The target is an L,D-transpeptidase family protein from Kordiimonadales, possibly a single domain of it.

Target sequence: MTHWTVTQSIENPTTALMEGPLFKAKCSSGKKGFIPHLDGKEGDQMTPAGTYTVRQVFYRPDRISHPHTKVKIDPLSPDLGWCDDPHHKFYNKLVRLPFSSSHEKLWREDHVYDIIVVISHNDDPVVPFAGSAVFMHLARDDFSPTEGCIAMRLDSMLKFLSMVSVEDPLHFIAS

Starting minibinder: MTREERIREAIRNLEELKEEIMRSLEEDRRRGKSPASRKRQSRKIMKIIAVASAISLLREALA

Computed backbone of the complex, before any changes:
């Protein structure tokens, strides 16, 4: 069991440093900073501080060679979405498109979802309005802030995936 | 060949097929945005997804 930390930077509160054994990676984080996960709300643009585990990984099979990992990993497809309607029974769950309620489309034109790491934020049980779609994914070239996700460079993400196990705690820590 | 060896061989062959389709897709992407090129790209993307999904299932069978 390996402990991973994502610690908010004091100097730039929309960035973070992810650390583990022989691992350091710059990350971008929520544009309004971090919030204790119990205080988080849908749309707050904040990264929920707390302890999580990796649930599943998706990747763009048309853009990325199969990542090496022990975690459950599946190819992304254009018909996958993520429900963010807090009133829906599938709130904060993967859905098939077309989908009649509010959702994100996971097959994007940009590259930020070329790898998506689903973590255990607000998923057992799902609490309505407590937040959805808090992933780890790829950073933009300028490391601009996210809406709450943790984002890193592709090379860092591939290294993390090669080392992580499903039992490993991921600690998101506010500064 | 054992069952495991047959699965690993299938994975290897499907990975090679996927890489071939990916190279062909990259050629289409360099040619840009004509309707014909976009249609070829879409078909190749769907093939890549299908092959990647089959590989994923075969890897689960080894776990």
């Amino acid at each position: 069991m390996t402990h991973w930390t994502v610690t908010q930077s004091i100097e730039n509160p929309t960035t973070a440093l992810m650390e583990g054994p022989l691992f350091k990676a710059k990350c971008s984080s929520g544009k309004k900073g971090f919030i204790p996960h119990l205080d988080g709300k849908e749309g707050d643009q904040m990264t929920p501080a707390g302890t999580y585990t990796v649930r599943q990984v998706f990747y763009r099979p048309d853009r990325i060679s199969h990542p090496h990992t022990k975690v459950k990993i599946d190819p992304l497809s254009p018909d996958l979405g993520w429900c963010d309607d807090p009133h829906h029974k599938f709130y904060n769950k993967l859905v098939r498109l077309p989908f009649s309620s509010s959702h994100e489309k996971l097959w994007r034109e940009d590259h930020v979802y070329d790898i998506i790491v689903v973590i255990s934020h607000n998923d057992d049980p799902v609490v309505p309005f407590a937040g959805s779609a808090v992933f780890m994914h790829l950073a933009r070239d300028d490391f601009s802030p996210t809406e709450g996700c943790i984002a890193m460079r592709l090379d860092s993400m591939l290294k993390f995936l090669s080392m992580v196990s499903v039992e490993d705690p991921l600690h998101f820590i506010a500064s | 060949m054992t069952r495991e060896e047959r699965i690993r061989e299938a994975i290897r062959n499907l990975e090679e097929l996927k890489e071939e389709i990916m190279r062909s897709l990259e050629e289409d992407r360099r040619r840009g945005k004509s309707p014909a090129s976009r249609k070829r790209q879409s078909r190749k993307i769907m093939k890549i997804i299908a092959v990647a999904s089959a590989i994923s299932l075969l890897r689960e069978a080894l776990a």

Every structure and every effect on binding described here was predicted by computer, not measured.

## Design 1: I49F, S56E, R59E

In the binder's second helix, I49 rested against target S77, P78 and W107, S56 hydrogen-bonded to target D74, and R59 lay against target H66. With all three mutated, predicted binding was much weaker, and the starting binder remained the running best. No reliable placement emerged. A glutamate facing D74 may have been repelled, or the phenylalanine may have been too bulky, but these effects could not be separated.

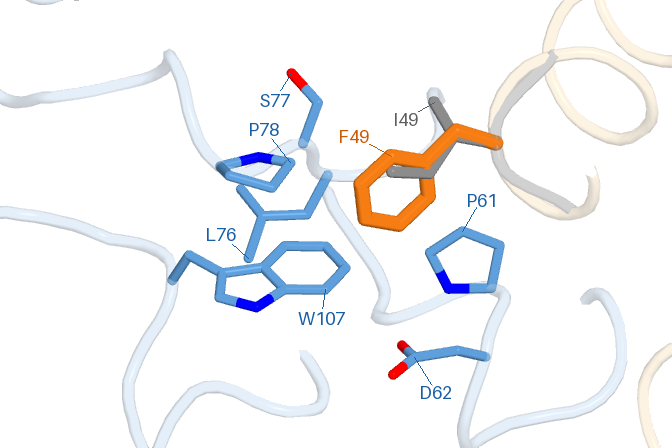
I49F laid onto the earlier pose near target S77, P78 and W107, with the old side chain gray, the new one orange and target residues blue. Throughout, dashed lines are the polar contacts of just the one model drawn; a bond that most other predictions lack is treated as absent in the text.

## Design 2: K18H

K18, in the binder's first helix, only grazed target P61 and H66. Histidine here was expected to enhance affinity, and this design became the running best. H18 lay against P61 and hydrogen-bonded to its backbone. Binder M22 also gained contact with target R63 and I64, and binder L25 with target D62, although binder S56 lost its bond to D74. A compact polar ring probably seated the helix against this loop better than a flexible lysine had.

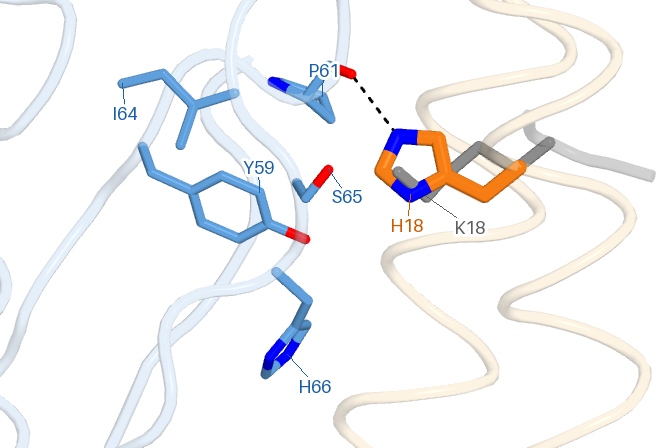
K18H with target Y59, P61, I64, S65 and H66.

## Design 3: E19D, R29L, R59P

Binder E19 hydrogen-bonded to target S65, and binder R59 to target H66. Binder R29 held target D62 through a salt bridge and a backbone hydrogen bond, despite the like charges of target R60 and R63 nearby. Predicted binding became far weaker, so the mutations were dropped. The complex could not be modelled with confidence. Leucine cannot form the salt bridge and proline tends to disrupt a helix, so either could have contributed.

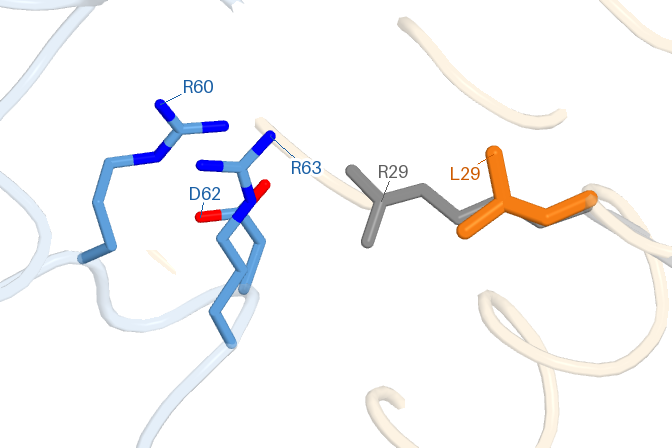
R29L laid onto the earlier pose beside target R60, D62 and R63.

## Design 4: R59F

Binder R59 both leaned on target H66 and hydrogen-bonded to it. Replacing it with phenylalanine was expected to reduce affinity, and the K18H design stayed ahead. The binder took up another orientation, in which F59 had no consistent partner. This position may suit a polar side chain better than an aromatic ring.

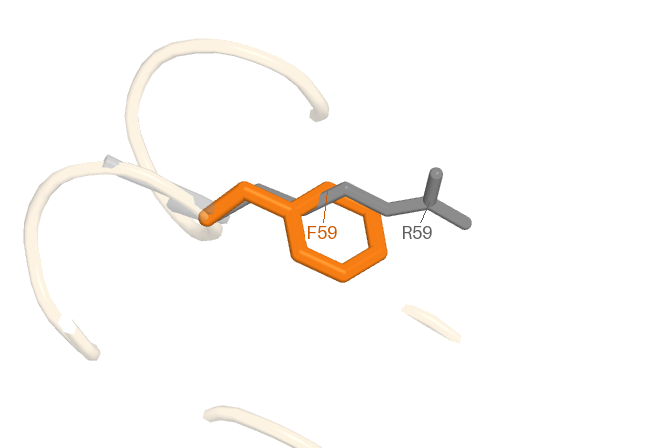
R59F, with the old binder laid onto the new pose and no target residue close enough to draw.

## Design 5: E19D, L25V, R59Q

Before these mutations, binder E19 bonded to target S65, L25 touched target D62, and R59 bonded to target H66. Predicted binding was stronger, and all three joined K18H in the running best.

D19 kept the S65 bond, V25 had no lasting target contact, and Q59 only brushed H66 and I73. The gains lay elsewhere: binder E15 bonded to target H66, while H18 bonded to target Y59 and touched S65. Binder H18 and R29 lost their bonds to the target backbone, and binder I48 left D62. Shorter side chains may have let the first helix settle differently along the loop, though no single mutation could be credited.

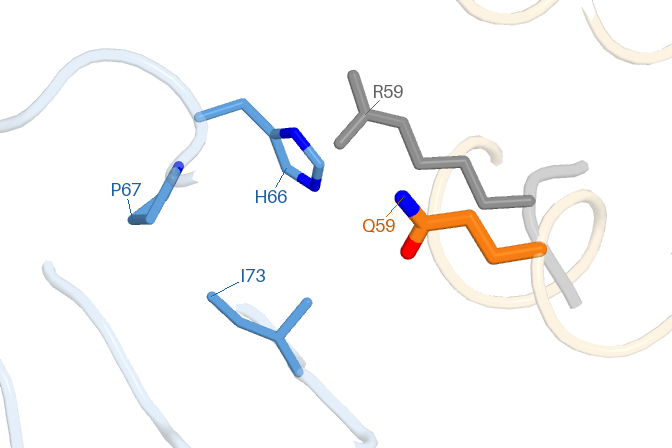
R59Q with target H66, P67 and I73.

## Design 6: I55R

I55, in the binder's second helix, sat against target H66. With arginine there, predicted binding was much weaker, and design 5 remained the running best. R55 kept the contact and added a hydrogen bond to H66, but the binder's E15 bond to H66 and H18 bond to Y59 disappeared, as did its I49 contact with P75. The contacts with the target backbone lost in design 5 returned. Arginine may have competed with E15 for H66, gaining a local bond at the expense of the wider arrangement.

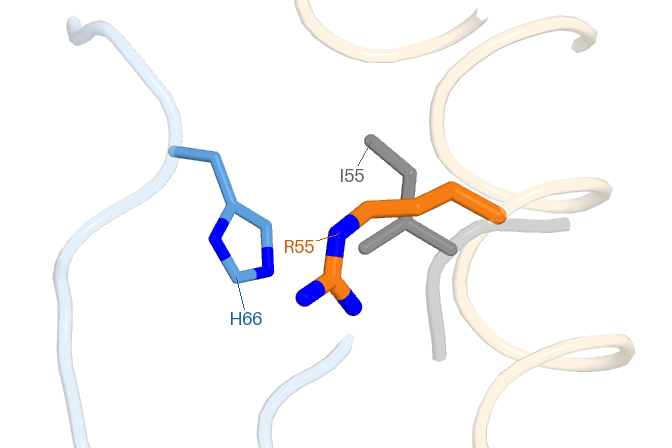
I55R beside target H66.

## Design 7: H18M, A52Y, I55Y

Binder H18 bonded to target Y59 and touched P61 and S65, while A52 lay against target P75 and I55 against target H66. The combination was expected to reduce affinity sharply and was not kept. The binder sat differently, with none of the new residues holding the target. Losing the histidine's bond and crowding the interface with tyrosines were both plausible causes.

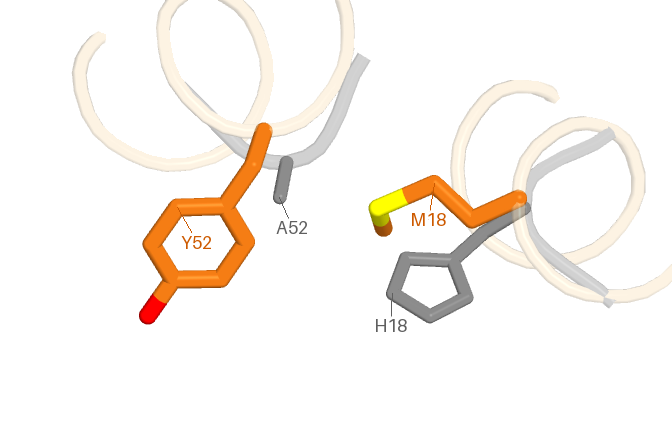
H18M and A52Y, with the old binder laid onto the new pose and no target residue within drawing range.

## Design 8: D19E, I49V, A52E

Binder D19 bonded to target S65, I49 covered target P75 and S77, and A52 also met P75. Far weaker predicted binding left the running best unchanged. The binder moved to another surface, where V49 touched target K159, E52 grazed it and E19 found no partner. At the original site, glutamate 52 would have put a charge against nonpolar P75, which may have contributed to the move.

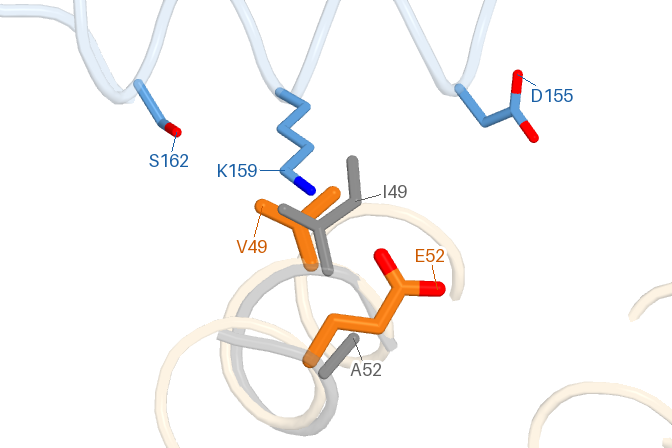
I49V and A52E near target D155, K159 and S162, with the old binder laid onto the new pose.

## Design 9: R29Y, A52S, E60Q

Binder R29 formed a salt bridge with target D62, and A52 touched target P75. Binder E60 formed another with target K72, while also lying near the like-charged D74. These mutations were expected to reduce affinity greatly and were set aside. The binder's position was too uncertain to assign contacts. Removing both salt bridges was a likely cost, although the more polar serine could also have mattered.

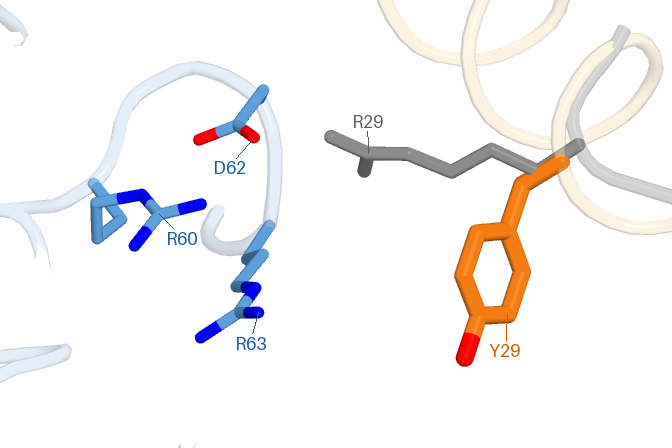
R29Y laid onto the earlier pose beside target R60, D62 and R63.

## Design 10: M22F

M22, in the binder's first helix, stretched along target D62, R63, I64 and S65. Phenylalanine made predicted binding much weaker, so methionine stayed. The binding arrangement changed, leaving F22 without a stable contact. A rigid ring probably could not follow the loop as the flexible methionine did.

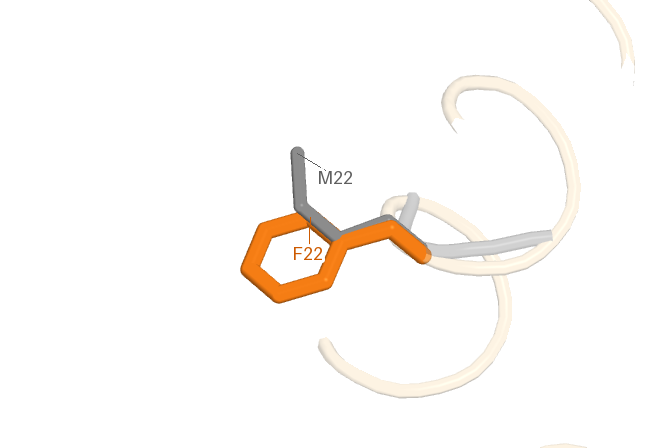
M22F, with the old binder laid onto the new pose and no target residue near enough to show.

## Design 11: I48K

Binder I48 made a nonpolar contact with target P61. Lysine was expected to reduce affinity considerably and was not adopted. The binder docked differently, with K48 forming a salt bridge to target D155. The charged side chain presumably suited the proline ring poorly, and its new partner did not compensate.

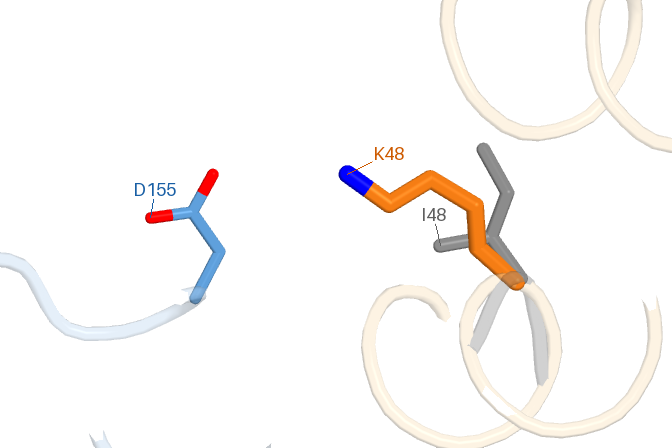
I48K with target D155, the old binder laid onto the new pose.

## Design 12: K39S, I45L, I48V

In the binder's second helix, K39 had no regular target partner, I45 touched target D62 and W107, and I48 touched target P61. Predicted binding was far weaker, and design 5 stood. No trustworthy complex was obtained. Even conservative substitutions may have spoiled the nonpolar fit, but the contacts could not explain the result or rule out K39S.

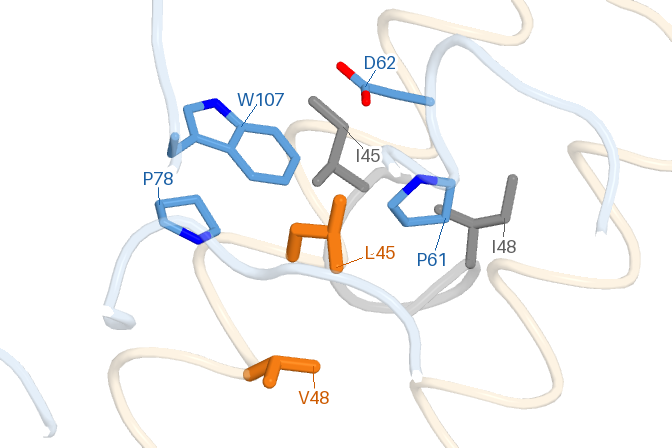
I45L and I48V with target P61, D62, P78 and W107.

## Design 13: M22Y

This mutation replaced the binder methionine spanning target D62 through S65. It was expected to reduce affinity markedly and was discarded. Y22 touched D62 and R63 and bonded to the R63 backbone, but no longer reached I64 or S65. Binder E15, H18 and D19 lost their bonds to target H66, Y59 and S65, respectively, while the backbone bonds of H18 and R29 returned. As with phenylalanine, the ring seemed a poor match for the loop.

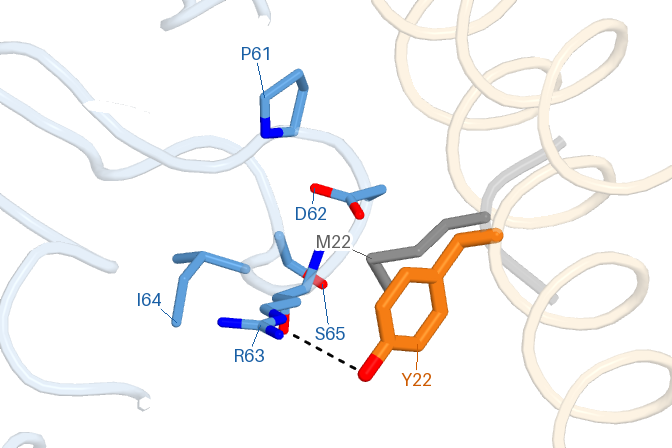
M22Y along target P61, D62, R63, I64 and S65.

## Design 14: M22V

Here a short, branched side chain took the place of binder M22 along the same target loop. Predicted binding was much weaker, and the running best kept its methionine. V22 only skimmed target P61 and D62. Binder I48 and A52 gained contacts with those residues, but the E15 bond to H66 and the H18 bond to Y59 were lost. Valine was probably too short, suggesting that the position needed reach as well as flexibility.

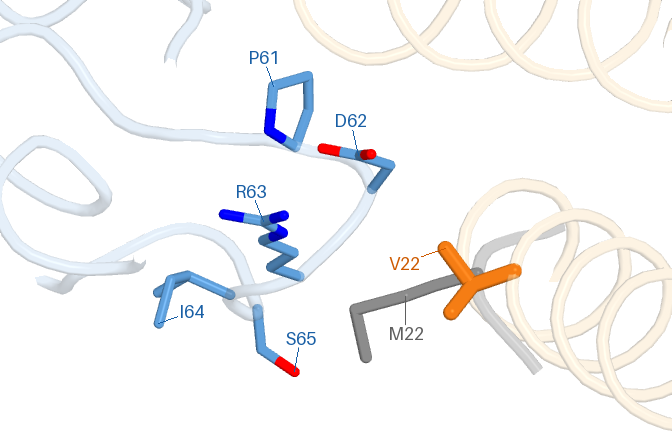
M22V along target P61, D62, R63, I64 and S65.

## Design 15: H18N

Binder H18 lay against target P61 and S65 and bonded to target Y59. A large reduction in affinity was expected with asparagine, which was not retained. N18 made no persistent contact, and binder E15 and D19 lost their bonds to H66 and S65. New contacts from the second helix, including a Q59 bond to target H66, did not make up the difference. Polarity alone seemed insufficient without the histidine ring's size and shape.

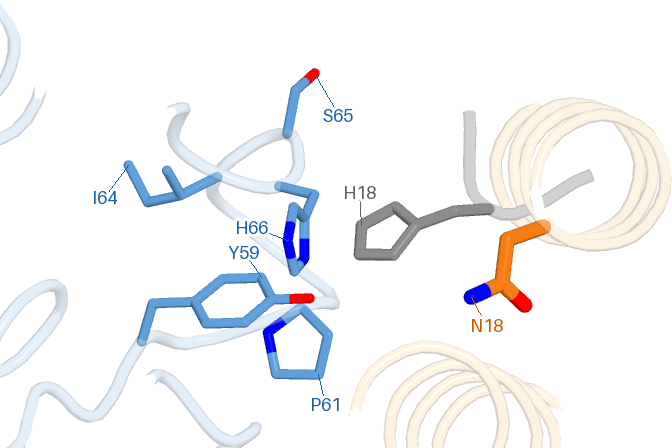
H18N with target Y59, P61, I64, S65 and H66.

## Design 16: E15A, I48V, E60Q

Binder E15 hydrogen-bonded to target H66 and H68, I48 touched target P61, and E60 paired with target K72. Together the mutations gave far weaker predicted binding and were not carried forward. V48 still met P61, but A15 lost hold of the target and Q60 merely grazed D74. Binder H18 and D19 also lost their bonds to Y59 and S65. The missing carboxylates were the likelier cause, though neither was tested alone.

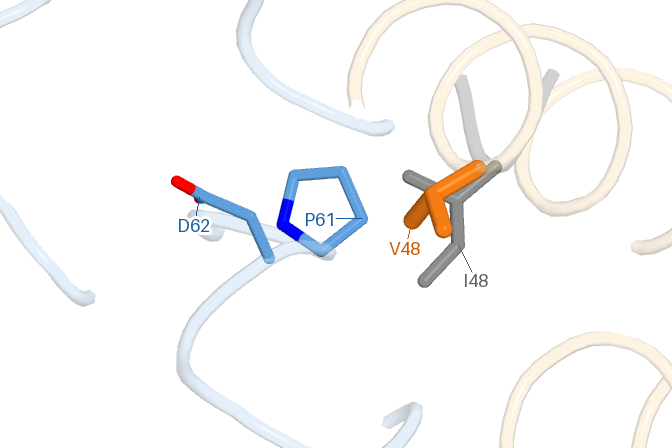
I48V beside target P61 and D62.

## Design 17: D19E, M22E, S56E

Binder D19 bonded to target S65, M22 lay along the target's D62 to S65 stretch, and S56 bonded to target D74 and the I73 backbone. Three glutamates were expected to reduce affinity substantially, and the running best did not change. In the rearranged complex, E19 and E22 lacked partners and E56 only brushed target L22. Repulsion from target D62 and D74 may have disfavored the original site.

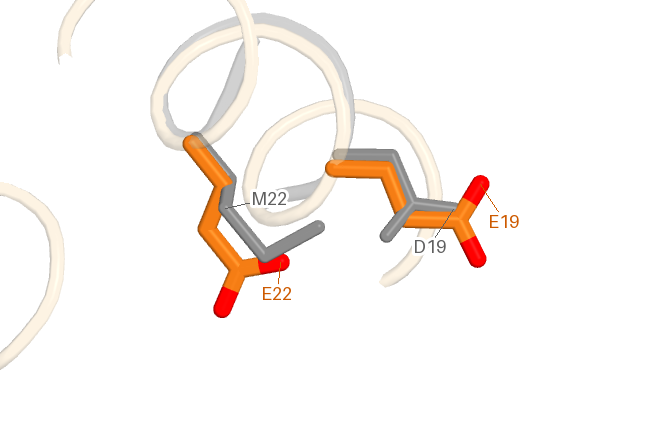
M22E and D19E, with the old binder laid onto the new pose and no target residue close enough to draw.

## What the predictions favor

The best design overall was design 5, carrying K18H, E19D, L25V and R59Q. Its predicted binding was much stronger than that of the starting binder, and its interface was modelled with confidence.

Final sequence: MTREERIREAIRNLEELHDEIMRSVEEDRRRGKSPASRKRQSRKIMKIIAVASAISLLQEALA

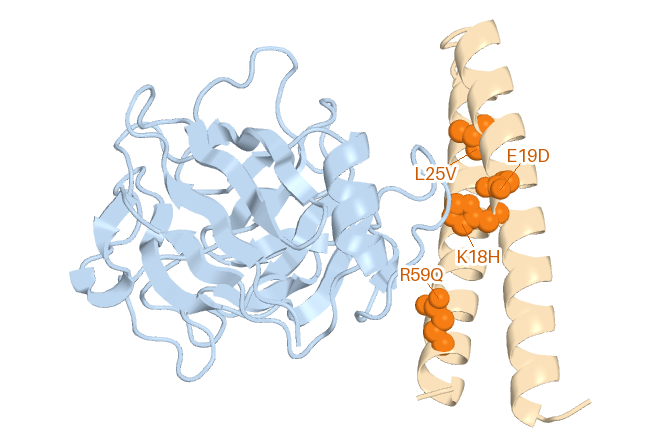
The final complex, with the target pale blue, the binder pale orange and the side chains that differ from the start as orange spheres.

The predictions favored a first helix fitted closely to the target stretch from Y59 to H68. Single mutations gave the clearest support to histidine at binder position 18 and a long, flexible methionine at 22. Around them, binder E15 bonded to target H66 and H68, and binder D19 to S65.

On the second helix, the favored pattern was nonpolar: binder I45 against target D62 and W107, I48 against P61, I49 and a small A52 against P75, and I55 against H66. Binder S56 supplied a small hydrogen-bonding group near target D74, and salt bridges joined binder R29 to target D62 and binder E60 to target K72. Apart from I48 and I55, these positions were changed only in combinations, so their individual importance was less certain.

The predictions argued against aromatic rings or valine at binder position 22, asparagine at 18, lysine at 48, arginine at 55 and phenylalanine at 59. Glutamate at 52 or 56 was also suspect. A new hydrogen bond or salt bridge was no gain when it came with the loss of the first helix's contacts along the loop.